Edits to a minibinder against a Sphingobacterium 5'-nucleotidase C-terminal domain-containing protein

The target is a 5'-nucleotidase C-terminal domain-containing protein from Sphingobacterium, possibly a single domain of it.

Target sequence: MNKDVQADPTVVSIYEPFKQKMEAEMSRVIGHADKALTKEKTPETLMGNFFCEALLWMSAHYAHNTADLAFATKGGIRNDLKAGDITVGHIFEVMPFENTLTIIELKGSQIRQLADYIATTHGQPIAGMTLTITGNKVQDIKIKGLPIDDNKLYKLVTYDYLANGGDNLVLLTQSVSRTNYPQRMREGLIAYVSELTKAGKQVNADLDGRIKIN

Starting binder sequence: DDDDDDRRRIAKRLRRFASVAAEKKDDQKVLDYIRSLFALLKAWVKDNPGRSEEMEKAFDELIERFAQE

Predicted complex (target, then binder):
Amino acid sequence: MNKDVQADPTVVSIYEPFKQKMEAEMSRVIGHADKALTKEKTPETLMGNFFCEALLWMSAHYAHNTADLAFATKGGIRNDLKAGDITVGHIFEVMPFENTLTIIELKGSQIRQLADYIATTHGQPIAGMTLTITGNKVQDIKIKGLPIDDNKLYKLVTYDYLANGGDNLVLLTQSVSRTNYPQRMREGLIAYVSELTKAGKQVNADLDGRIKIN
Amino acid sequence: DDDDDDRRRIAKRLRRFASVAAEKKDDQKVLDYIRSLFALLKAWVKDNPGRSEEMEKAFDELIERFAQE
Repeated sequence: MNKDVQADPTVVSIYEPFKQKMEAEMSRVIGHADKALTKEKTPETLMGNFFCEALLWMSAHYAHNTADLAFATKGGIRNDLKAGDITVGHIFEVMPFENTLTIIELKGSQIRQLADYIATTHGQPIAGMTLTITGNKVQDIKIKGLPIDDNKLYKLVTYDYLANGGDNLVLLTQSVSRTNYPQRMREGLIAYVSELTKAGKQVNADLDGRIKIN
Repeated sequence: DDDDDDRRRIAKRLRRFASVAAEKKDDQKVLDYIRSLFALLKAWVKDNPGRSEEMEKAFDELIERFAQE
């Protein structure tokens, strides 16, 4: 925290009774990464891929029905995950907002609109979908390796801010159906990292070409 | 001065947060929201230029959710 905010008497009065417990909870190690997961300026990023794989996991874990794809925006992911131990505090830095898990159903034609948004904004975090883009135009869309079907319904896992049309995503407000879940994105991220650790896995992601630029 | 304006806007919201916290009997719930508060404060400092309005809305949402729970 910067010096001016930490010295504010109101901040001190809120913080002081909880200081030791908060510091212990925020410093708790929940996982480990051998390499940094960064928010590069490239269309596909390690941090974006990790975040959206976590969203897919959350759909299975909390909604008991794995979504077909996941979507987030780069603007909603507020920090990298550095190499080394991953703490609860690091997750709070990644997602400082009170966003909650949301699953919407979209027709394939609406997924094409989302893909156009991704192309014109030069890439956004996804999982379960592969896009081929030339210039600012989408050339190919696959979901779970299959060509998109304009009339089929797809389940998209995201969070309430975007489903409400945040980041100029008005198209997501026009979903065929929507289910809201009470779990905060931070809680889901912490649970996902903890589950990886219980399974003996690192916090990791790879660039696998889910956003291909020709 | 933009720093002075930000300090006043932050201080206003911190006082509202403190008022809500004083009414709560569940220390773990208060702690959960203090963690969220400090995450937003860190994000505001890190991203400050051109992001004050976004952060103010996020603080207001945090305080409102806290008051309701």

All structures and outcomes here are computational predictions, not experimental measurements.

The first round combines L40Y, R51D and R65S. Relative to the starting design, predicted affinity is sharply lowered. Beforehand, binder L40 rests on target P96 and F97, R65 hydrogen-bonds to the backbone of target E98, and R51 has no stable partner. The variant cannot be placed reliably, so its contacts and the responsible edit are unknown.

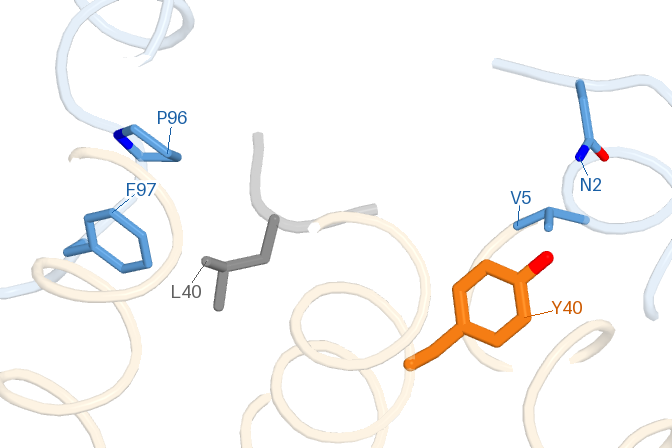
L40Y overlaid on the earlier pose near target P96 and F97, with the old side chain gray, the new one orange and target residues blue. The close-ups each come from a single predicted structure, whose polar contacts are dashed; the text counts only contacts that most of the models share.

If M55L is applied to the third helix, predicted binding goes down. Leucine still meets target F97, but binder R65 loses its backbone hydrogen bond to target E98. The branched side chain may seat this helix less well than flexible methionine.

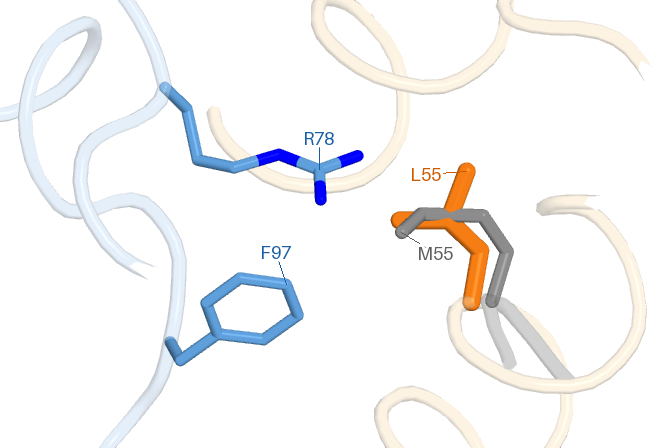
M55L with target R78 and F97.

Relative to the working design, F38H in the second helix makes the modelled interaction stronger. Phenylalanine touches target M1, V11, Y15 and M22, whereas histidine keeps only M22, and binder D32 gains a salt bridge to target R184. The smaller, more polar ring may let the helix settle differently. The edit is kept.

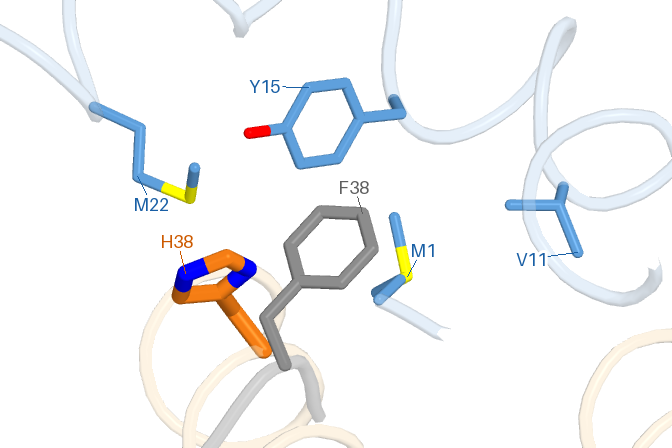
F38H with target M1, V11, Y15 and M22.

Consider A43N, R51Q and R65Q together. Predicted affinity falls steeply. Binder N43 adds a hydrogen bond to target R78, and Q51 removes a positive charge near that arginine. However, Q65 gives up both the E98 backbone bond and a salt bridge to target D160, and the D32–R184 pair breaks. These losses plausibly outweigh the gains.

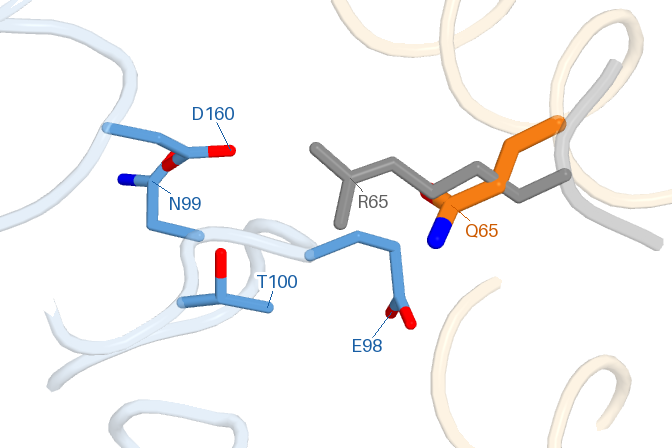
R65Q with target E98, N99, T100 and D160.

If V45E and R51Q are applied, predicted binding goes up, and both are carried forward. Binder V45 only grazes target N2, while E45 lies against M1. In the binder's loop, Q51 replaces a like-charge approach to target R78 with a hydrogen bond. Relief of repulsion is a likely contribution, though neither edit is isolated.

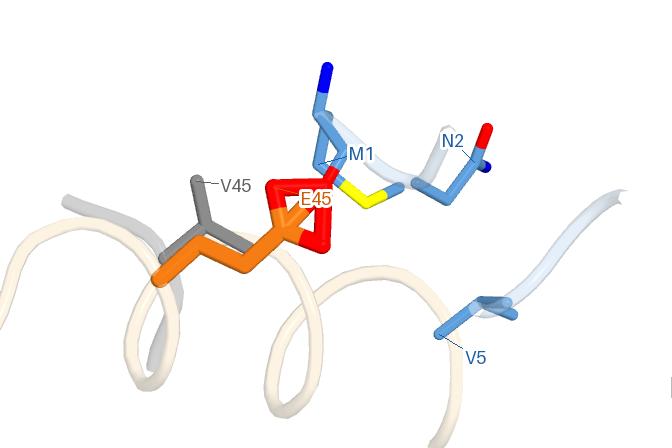
V45E with target M1, N2 and V5.

S36N, in the second helix, makes the modelled interaction much weaker. Asparagine retains serine's hydrogen bonds to target E98 and R186 and also presses against E98. Binder R65 trades its salt bridge with D160 for one with E98 and nears positive R184, which loses its pairing with binder D32. The extra bulk seems to disturb this charged network.

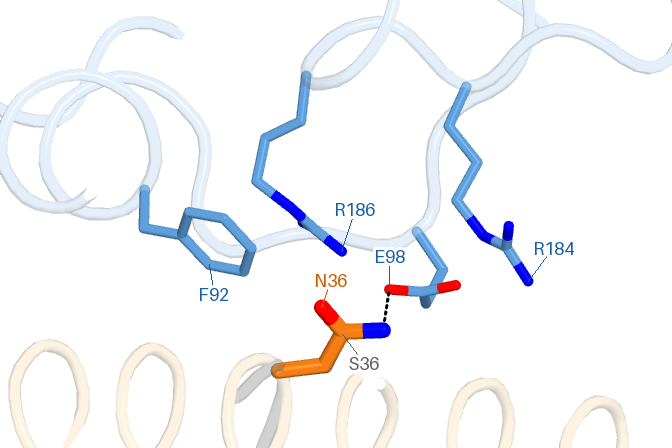
S36N with target F92, E98, R184 and R186.

The next round combines V30A, L41V and K42M. Predicted affinity is greatly lowered. The edits shorten binder side chains that touch target F18 and V5 and remove the charge that pairs with E93. Any of these could matter, since no dependable binding mode emerges.

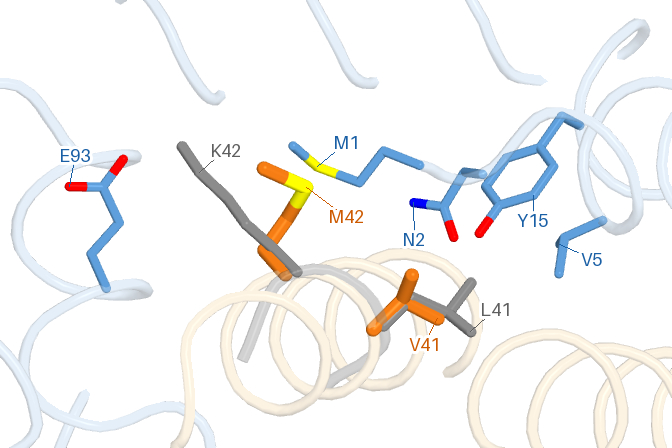
L41V and K42M with target M1, N2, V5, Y15 and E93.

With M55A, binding is expected to go down. Methionine now only brushes target R78 and F97, but alanine has no lasting contact, and binder R65 loses its salt bridge to D160. New contacts with target V5 and Q6 do not compensate. As with leucine, the cost may lie in how the third helix sits.

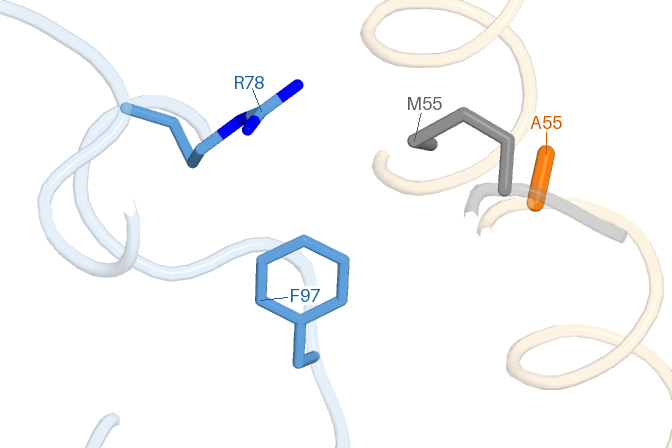
M55A with target R78 and F97.

Together, A18P, R35Q and L62F make the predicted interaction far weaker. Binder R35 originally spans target M22, E25, M26 and F92, and L62 leans on E98. Proline at 18 could distort the first helix, but the modelled complex is too uncertain to separate the effects.

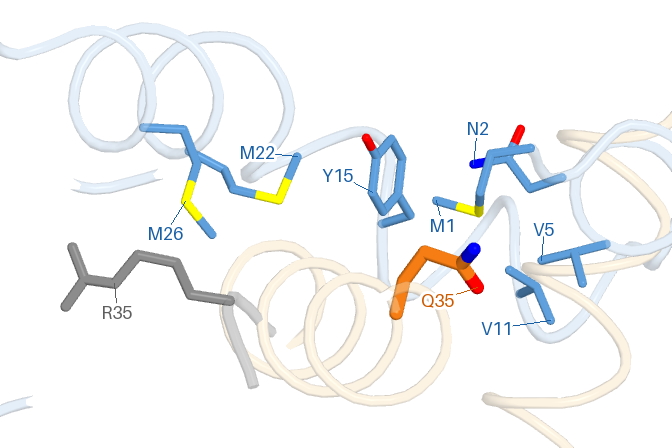
R35Q overlaid on the earlier pose near target M1, N2, V5, V11, Y15, M22 and M26.

Consider A18I, D27L and D32E. Predicted affinity again drops sharply. In the working design, binder A18 skims target T10 and I14, D27 touches F18, and D32 pairs with R184. Larger side chains may not fit these sites, although there is no trustworthy pose to confirm this.

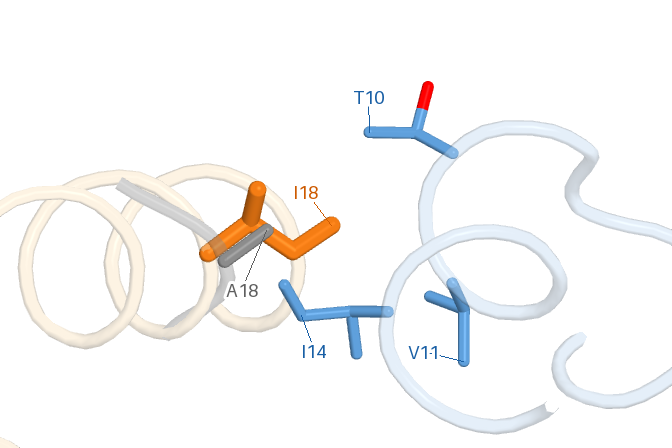
A18I with target T10, V11 and I14.

If E45W is applied, predicted binding goes down markedly. The side chain's contact moves from target M1 to N2, and the distant D32–R184 salt bridge disappears. A bulky ring beside the target's N-terminus may displace the second helix.

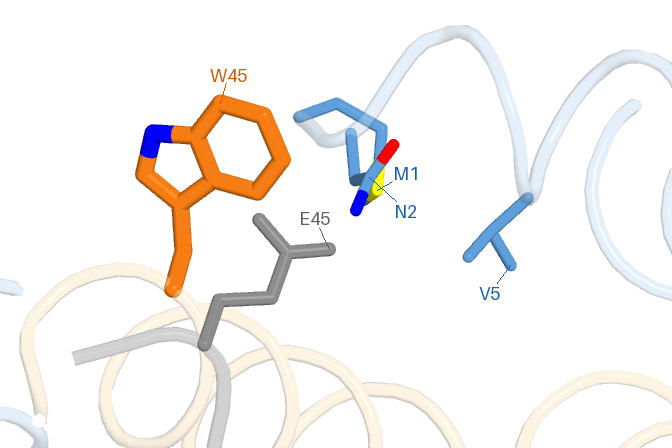
E45W with target M1, N2 and V5.

Relative to the working design, A11Y with E45F makes the modelled interaction weaker. Binder Y11 lies against target D8 and hydrogen-bonds to T10, while F45 exchanges M1 for N2 and V5. Despite further gains at target I14 and Y15, the D32–R184 pair is lost, echoing the tryptophan result.

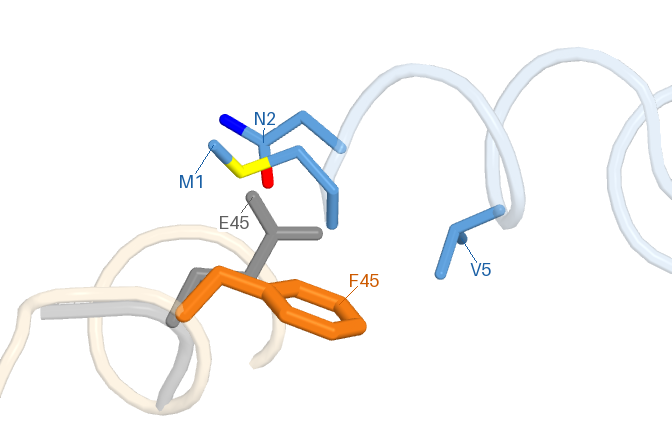
E45F with target M1, N2 and V5.

The following round brings L14V, R35M and A58S. Predicted affinity is raised, and all are retained. Binder V14 sits against target V5 and V11, and S58 stays on F97. M35 covers the same mostly nonpolar patch as arginine, without the salt bridge to E25. The D32–R184 and E54–R78 pairs also break, so nonpolar fit may count for more here.

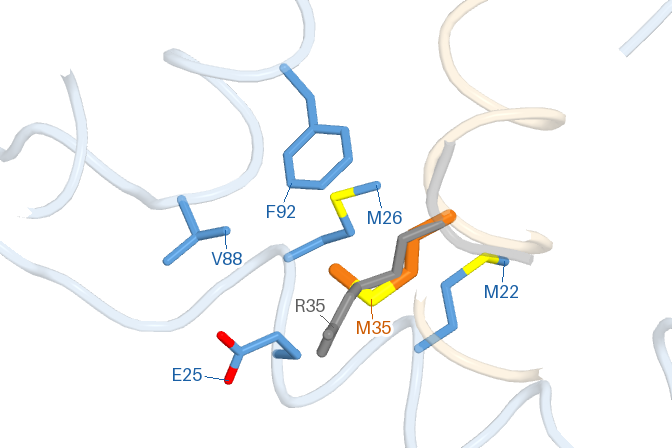
R35M with target M22, E25, M26, V88 and F92.

If V30T, A43N and E61D are applied, predicted binding goes up, and this becomes the working design. Binder T30 keeps target F18, while N43 hydrogen-bonds to R78 and contacts both P96 and F97. Binder D32 and S36 now engage R184, although D61 approaches like-charged D160. A43N is therefore unlikely to explain the earlier drop alone, when it accompanied R65Q.

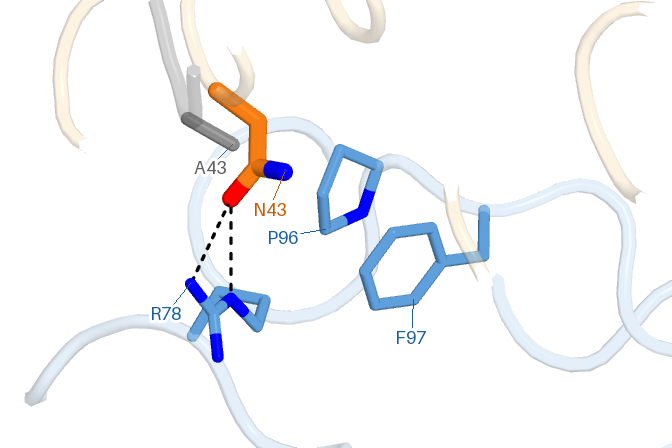
A43N with target R78, P96 and F97.

Combining H38F, L62K and R65K makes the predicted interaction much weaker. Binder F38 lacks the hydrogen bond that histidine now makes to target Y15, and neither lysine holds on to E98. The binder shifts, and its first helix loses contact with target V11 and I14. The reversal at 38 agrees with F38H but cannot be separated from the lysines.

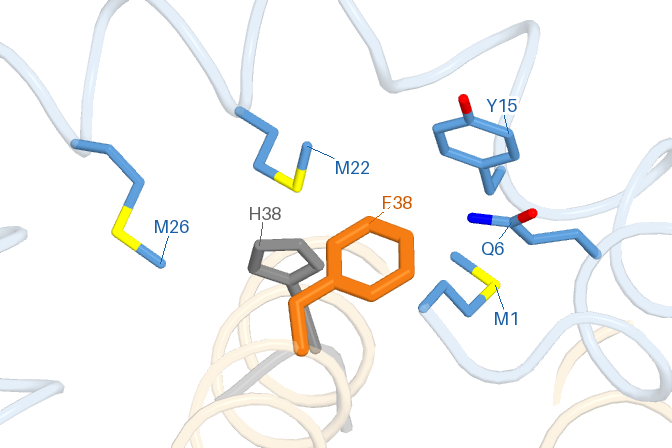
H38F with target M1, Q6, Y15, M22 and M26.

The best design carries L14V, V30T, R35M, F38H, A43N, V45E, R51Q, A58S and E61D. It is predicted to bind far better than the start, with a confidently modelled interface.

Final binder sequence: DDDDDDRRRIAKRVRRFASVAAEKKDDQKTLDYIMSLHALLKNWEKDNPGQSEEMEKSFDDLIERFAQE

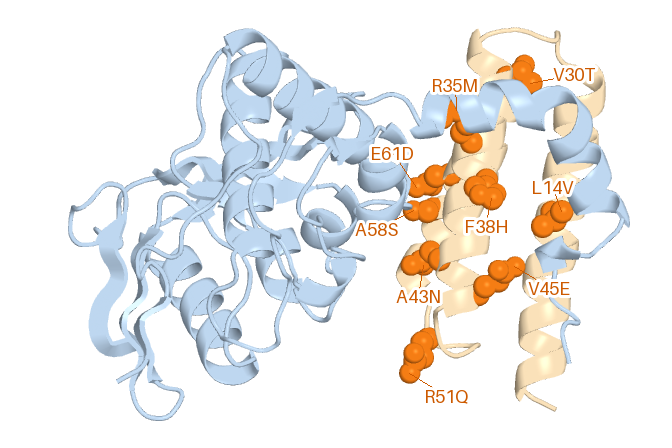
The final complex, with the target pale blue, the binder pale orange and side chains that differ from the start as orange spheres.

The predictions favor a largely nonpolar face with selected polar partners. Binder V14, F17, A18, L31, I34 and L37 cover target V11, I14 and F18, while M35, A39 and L40 cover M22, M26, F92, P96 and F97. Histidine is preferred to phenylalanine at 38, small serine to asparagine at 36, and methionine to leucine or alanine at 55. Around target R78, the favored design has neutral N43 and Q51 alongside acidic D47. Binder K42 pairs with E93, and D32 with R184, though one improvement comes without that bridge. Arginine at 65 appears worth keeping near E98, since every variant replacing it fares much worse, albeit always with other edits. The predictions also argue against large aromatics at 45 and, less certainly, against replacing A18 or L62.